Interface mutations in a minibinder against bacterioferritin

The target is bacterioferritin, a bacterial iron-storage protein. Its site spans helices and neighboring loops, with a hydrophobic patch bordered by polar and charged side chains.

Target sequence: MSNENKKVVNLLNEIIEMEISGVVRYLHYALMIKGPNRIPIVKWFHEQANEGYQHASTIGEKITALGGHPSLKVSPVPETKTHKVLDILKESLDFEQKALAKYKEVLKHCADDVALEELIRSMIRLETEHIEEVVKMLDTNI

Starting binder sequence: RKYTEEQLKEYKKDLKEAKKDLKEYEKELKKDPDDEDLKEIVEGIKSDIKFLKRLIKYVEEKLKRQNQ

A model of the two together, with the target as the first chain:
């Protein structure tokens, strides 16, 4: 495997480790929601976890297509000390912004592999849309 | 991520229930204003209402774009 492909595989493995940690994170967020109105909020967070799983699967398939070995590691998830959904969303936004930055880093290393570049750009679009959704729920300017 | 009209209807129903719950818990808090558990519940419901209102607004805008 070329040195450039080794670099890309290493970055994609950091991404899969982050995506899997996001599955853990969003499942935990769902479990932290308290109160009589939790059910729709819990469902919404489960959907975020499911999306993270799908992203990890997509990235993992690309790692193997490049001849790499997909990582079994999971990036650390800090403890959540609140049961309030808007506070939890602030933690979520910080994580999603870090994930977007990692995808942008991979984009710098796509070279002439147009198919890889298209995949990474599509993931950047999806992460950006998710960040925009969360920002609108927090009523926060970017 | 795609949303459906059925989801929007359910979110609106959930918001209505949360507003109803807020009124009931605020009544209980007036009877015992130093109850820290009731304060926490009321603040939680207010937070949930903000989330649901913003989710509904986002979903309404998303469904408009999906229909264009």

The 68-residue binder meets the site with an N-terminal loop and two helices. All mutations are in the binder, and each design is made from and compared with the incumbent, the best design so far. Structures and outcomes alike come from computation, with no experimental measurement.

The first design is L52F, at a leucine in the second helix that rests against target P40. The mutation is predicted to be harmful. The variant cannot be placed reliably on the target, so no contacts are available to explain the result.

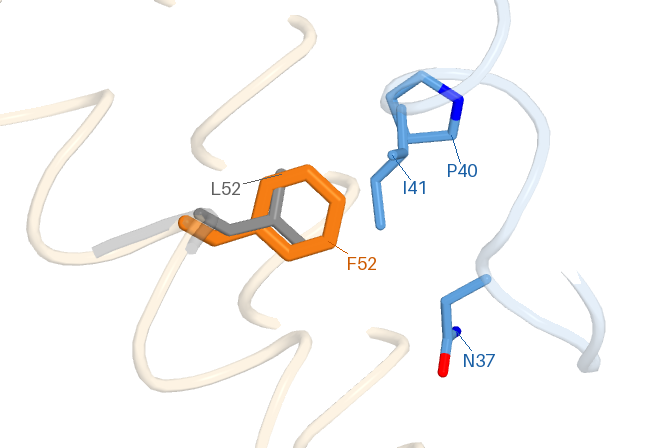
L52F overlaid on the earlier pose near target N37, P40 and I41, with the old side chain gray, the new one orange and target residues blue. These views use one predicted model apiece and draw its polar contacts as dashes; the discussion ignores those that don't recur across predictions.

Y58W replaces a second-helix tyrosine that lies against target E133 and K136. Predicted binding is weaker. The binding arrangement is uncertain, which leaves the fit of the larger ring unknown.

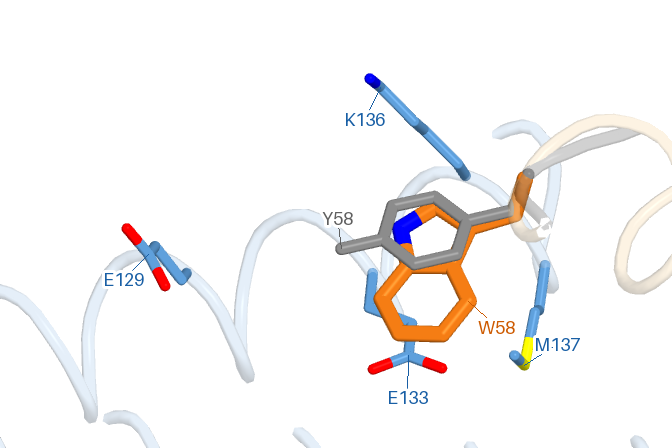
Y58W overlaid on the earlier pose, with target E129, E133, K136 and M137.

F51L changes a second-helix phenylalanine seated among target I41, W44, V85, L89 and M137. It is computed to be unfavorable. No dependable complex emerges, although leucine may be too small to cover this hydrophobic patch.

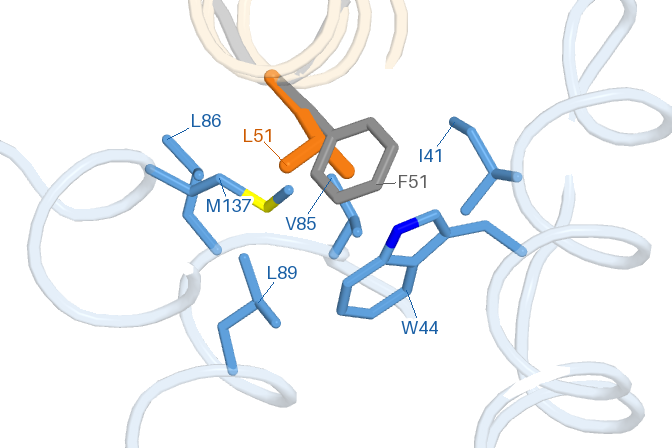
F51L overlaid on the earlier pose, with target I41, W44, V85, L89 and M137.

In the N-terminal loop, R1H replaces an arginine that forms a salt bridge with target E51. The change is expected to reduce affinity. The binder's placement is unresolved, but a short, mostly neutral histidine would probably give up that charge pairing.

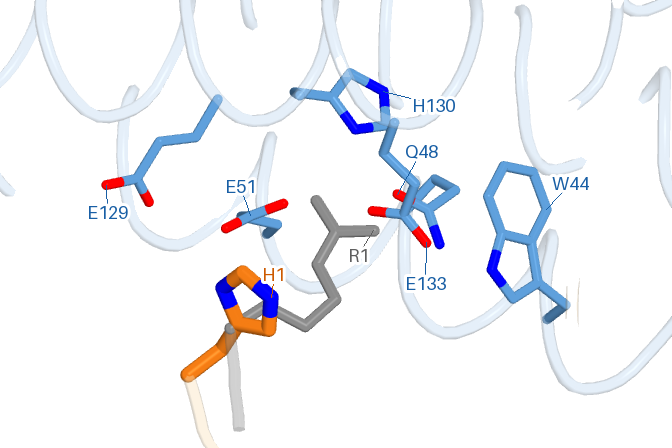
R1H overlaid on the earlier pose, near target W44, Q48 and E51.

Y3N+A18Y alters a loop tyrosine hydrogen-bonded to target W44 and E133 and a first-helix alanine touching target N37. The pair is predicted to be harmful. Without a reliable structure or separate variants, neither mutation can be blamed.

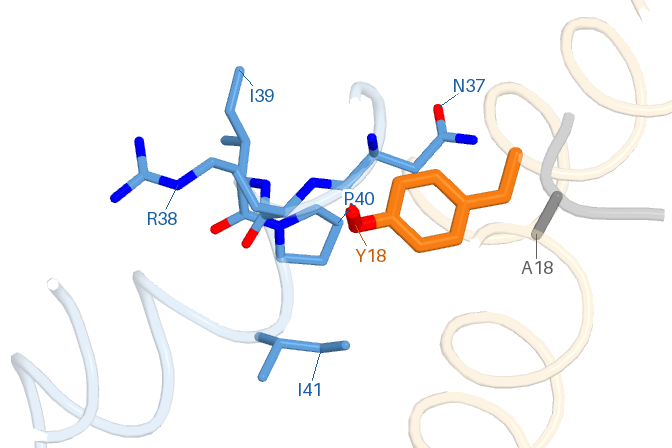
A18Y beside target N37, R38, I39, P40 and I41.

Y3M+F51K replaces the same hydrogen-bonding tyrosine along with the phenylalanine on the target's hydrophobic patch. Predicted binding weakens, and the starting design remains the incumbent. The complex is again uncertain; losing the hydroxyl and bringing a charge to a nonpolar surface are both plausible costs.

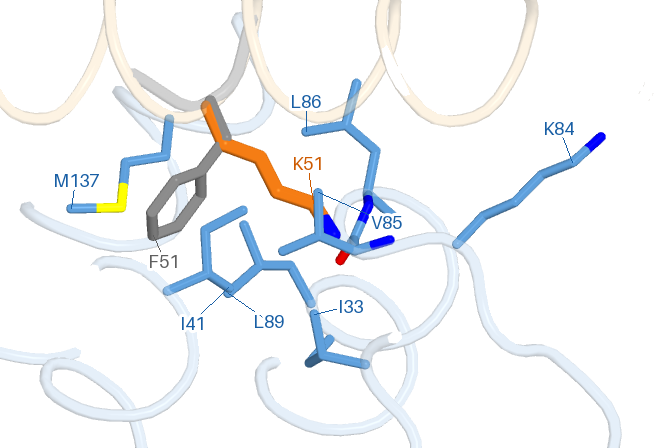
F51K overlaid on the earlier pose, with target I41, V85, L89 and M137.

R54N shortens a second-helix arginine that touches target M137 and hydrogen-bonds to its backbone. The mutation is computed to be favorable, and this design becomes the incumbent. N54 keeps those interactions and adds a hydrogen bond to the backbone of target D139, suggesting that a compact amide suits the end of this target helix.

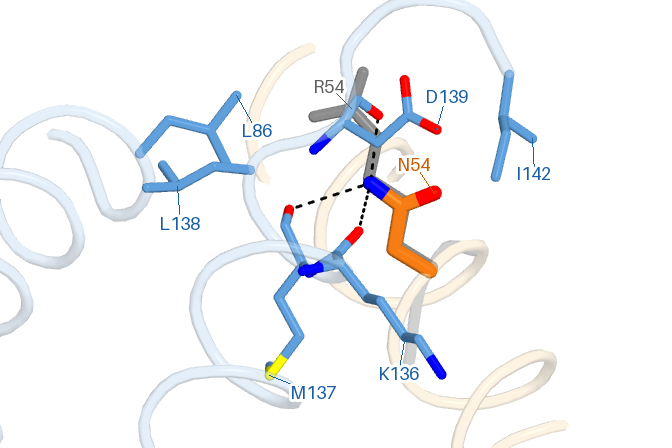
R54N with target K136, M137, L138 and D139.

In R1M+Y58W, the outgoing arginine pairs with target E51 and now also hydrogen-bonds to Q48, while the tyrosine contacts target E133 and K136. Predicted binding is stronger, and both mutations are carried forward. M1 lies against target E47 and E51. W58 spreads across target E129, E132, E133 and K136 and hydrogen-bonds to E133. The broad indole may suit the aliphatic stems of these charged residues, but neither mutation is isolated here, and Y58W alone is unfavorable in the starting background.

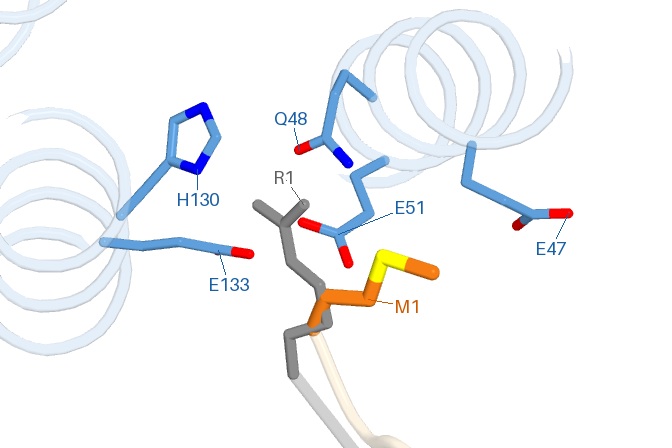
R1M with target E47, Q48 and E51.

L55I exchanges a second-helix leucine on target W44 and M137 for its isomer. This is predicted to be very harmful. I55 keeps both partners, while binder W58 loses target E129. The contacts hardly explain so large an effect; branching nearer the backbone may disturb the local fit.

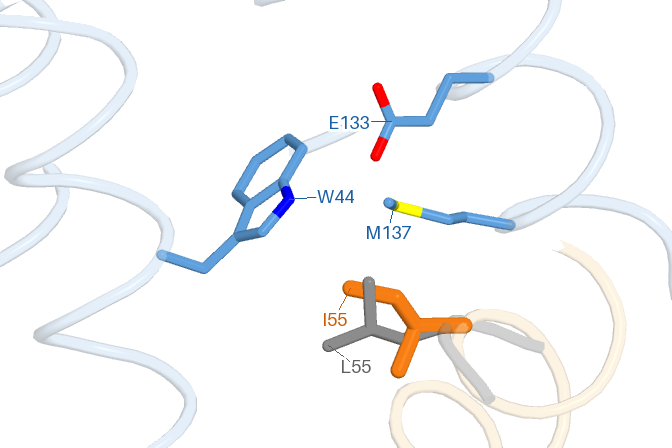
L55I with target W44, E133 and M137.

Y25L replaces a first-helix tyrosine that only grazes target P36. The design is computed to be unfavorable. L25 has no lasting target contact, although binder Y11 and S47 pick up target P40 and L86, respectively. The ring may contribute more than its light contact suggests.

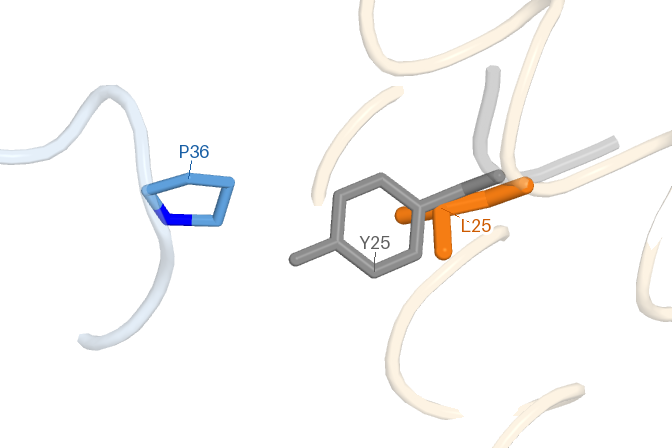
Y25L beside target P36.

W58H changes the tryptophan spanning target E129, E132, E133 and K136. Affinity is expected to fall. H58 retains the hydrogen bond and packing with target E133 and reaches M137, but leaves the other partners, and binder K62 loses its salt bridge to target E129. Ring area therefore seems to matter beyond the hydrogen bond.

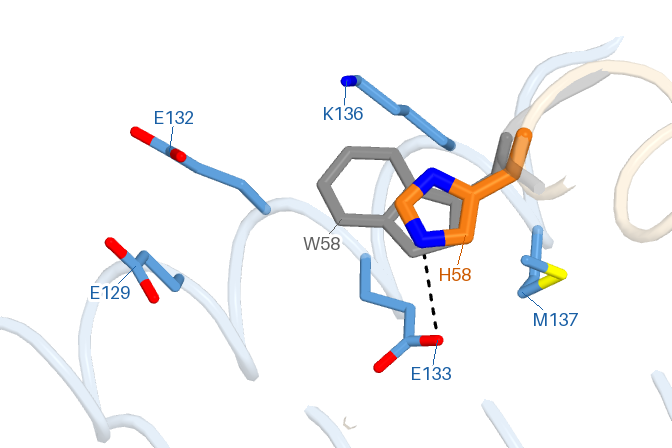
W58H with target E129, E132, E133, K136 and M137.

F51L is next applied to the present incumbent, whose phenylalanine still contacts target I41, W44, V85, L89 and M137. Predicted binding is much weaker. L51 fails to reach target W44 and M137, and binder D48 and K50 lose target I41 and L86, respectively. New contacts elsewhere do not compensate, which suggests that the full ring is needed to span the patch.

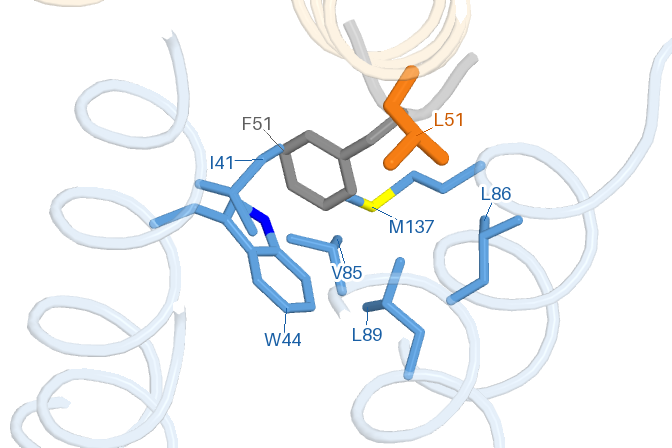
F51L with target I41, W44, V85, L89 and M137.

D21N neutralizes a first-helix aspartate hydrogen-bonded to target N37. It is predicted to be helpful and joins the incumbent. N21 preserves the bond and also rests on target P36, perhaps because a neutral amide is easier than a carboxylate to bury beside proline.

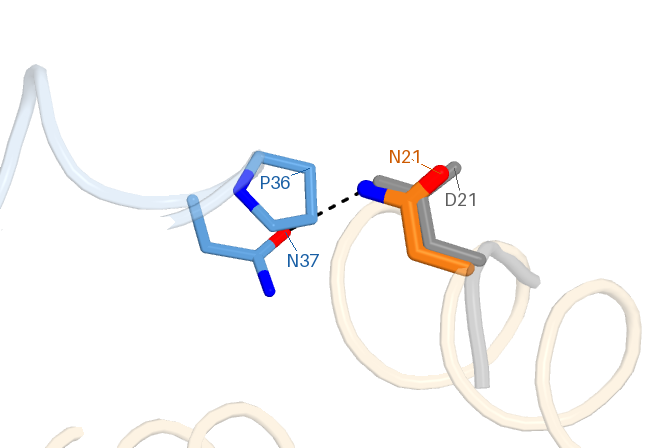
D21N with target P36 and N37.

L52F is now made in a background where the leucine has no persistent target contact. The mutation is expected to enhance affinity and is kept. F52 reaches target P40 and I41, and binder D48 gains a hydrogen bond to target N37 as binder A18 loses contact with it. The ring probably fills a gap; its opposite outcome in the starting design indicates that the benefit depends on context.

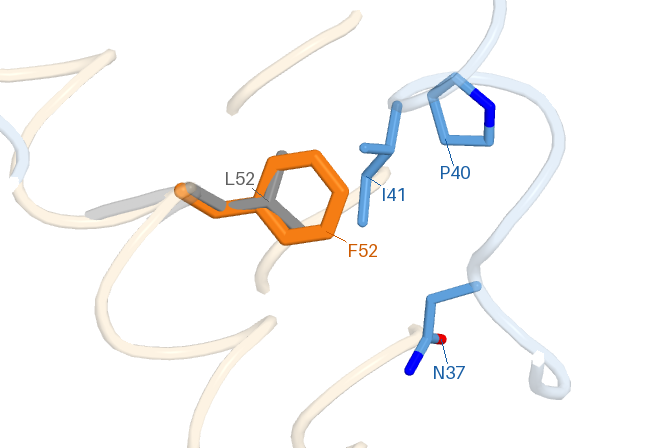
L52F with target N37, P40 and I41.

In the second helix, D48L+K50D replaces an aspartate that bonds to target N37 and touches I41, and a lysine lying on target L86. The combination is computed to be strongly unfavorable. L48 contacts target N37, I41 and V85 without the hydrogen bond, and D50 makes no stable contact. Binder N21, S47 and F52 also lose interactions with target P36, L86 and I41, respectively. Either the missing polar bond or the short acid beside a leucine could be responsible.

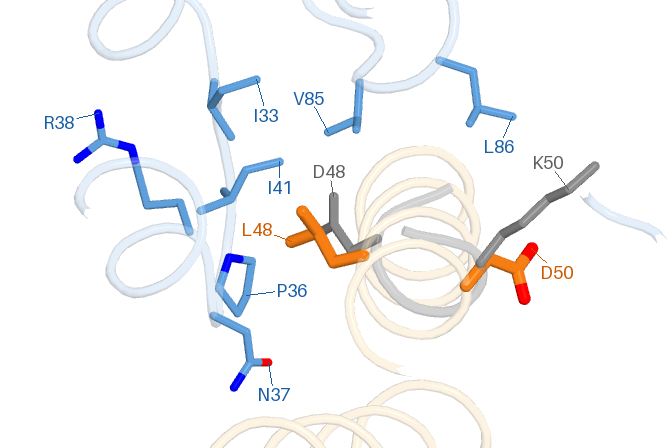
D48L+K50D with target N37, I41, V85 and L86.

S47H+K50I changes two second-helix neighbors of target L86: a serine bonded to its backbone and the lysine resting against it. Predicted binding strengthens, making this the incumbent. H47 keeps the backbone bond and packs against target K84 and L86, while I50 stays on L86. Binder E40 gains a salt bridge to target K84, binder E43 touches that lysine, and binder K53 meets target I142. Fuller enclosure of the target leucine may help, though the credit cannot be divided.

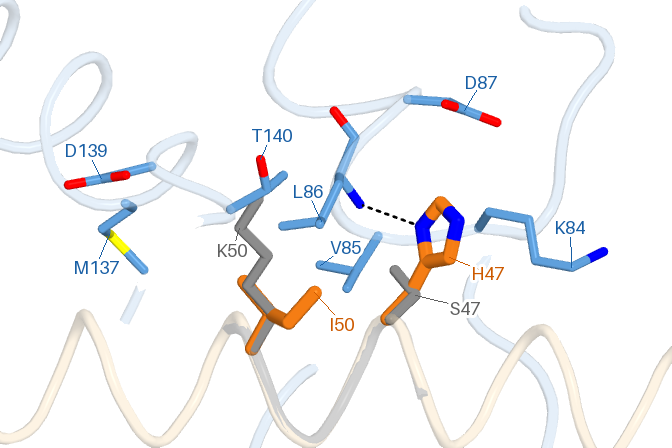
S47H+K50I with target K84, V85, L86 and D87.

E26Q+E43D alters a first-helix glutamate with no regular target partner and a second-helix glutamate touching target K84. The pair is predicted to be harmless but offers no clear gain, so the incumbent stands. Q26 remains uninvolved, while D43 adds a salt bridge to target K84. Such a pairing may be worth little at the rim, where water competes.

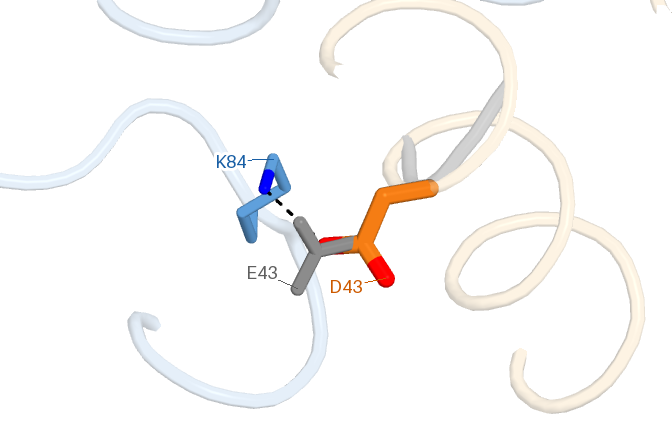
E43D beside target K84.

D48Y+W58K replaces the aspartate at target N37 and I41 and the tryptophan now covering target E132, E133 and K136. It is expected to reduce affinity greatly. Y48 adds contacts with target I33 and V85 but trades the N37 hydrogen bond for one to the backbone of target K34. K58 packs only against target E133 and brings its positive charge near K136, and the salt bridge from binder K62 to target E129 disappears. Repulsion, reduced coverage and the altered hydrogen bond may all contribute.

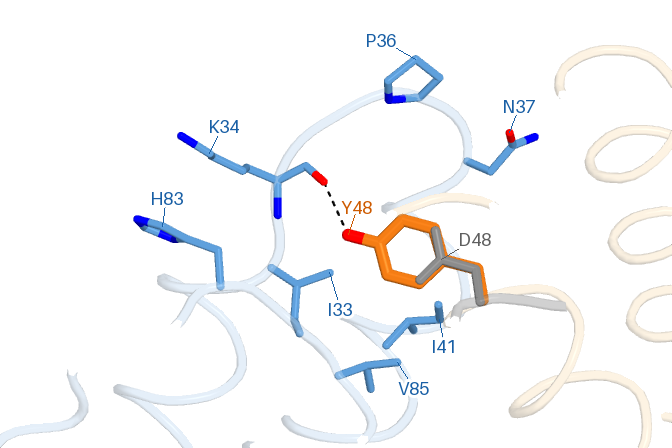
D48Y with target I33, K34, N37, I41 and V85.

D14S+F52D changes a first-helix aspartate on target P40 and the phenylalanine on target P40 and I41. The design is computed to be unfavorable and is not retained. S14 still meets target P40, but D52 only brushes target I41. Binder D48 and Y25 lose target N37 and P36, respectively. Replacing a ring with a charge at a nonpolar surface is the likelier cause, though it is not isolated.

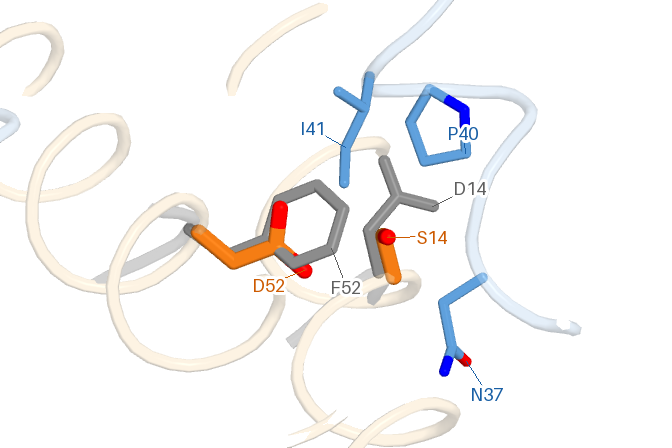
D14S+F52D with target N37, P40 and I41.

The best design overall is R1M+D21N+S47H+K50I+L52F+R54N+Y58W. Its interface is modelled with confidence, and its predicted binding is far stronger than that of the starting design.

Final binder sequence: MKYTEEQLKEYKKDLKEAKKNLKEYEKELKKDPDDEDLKEIVEGIKHDIIFFKNLIKWVEEKLKRQNQ

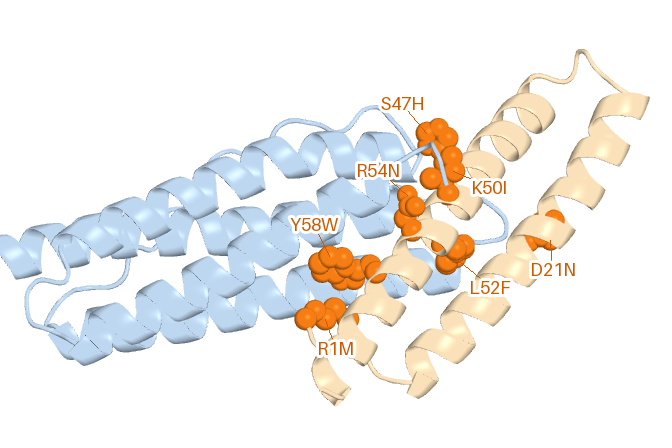
The final complex, with the target pale blue, the binder pale orange and side chains that differ from the start as orange spheres.

The predictions favor a hydrophobic core on the binder's second helix: F51 spanning target I41, W44, V85, L89 and M137, and L55 against target W44 and M137. Even the conservative F51L and L55I mutations carry large predicted penalties. Large rings are also favored at binder position 52, over target P40 and I41, and at position 58, over target E132, E133 and K136, although neither helps alone in the starting design.

Around this core, the predictions favor compact hydrogen-bonding side chains: binder N21 and D48 at target N37, and binder N54 at the target backbone around M137 and D139. Binder H47 and I50 are favored as a pair around target L86, and binder M1 is supported only together with W58. The best design also retains Y3 at target W44 and E133, and Y25 at target P36. The predictions argue against smaller side chains at binder positions 51 and 58. With less certainty, because the evidence comes from paired mutations, they also disfavor charges at binder positions 51, 52 and 58, an acid at 50, and bulky replacements for D48.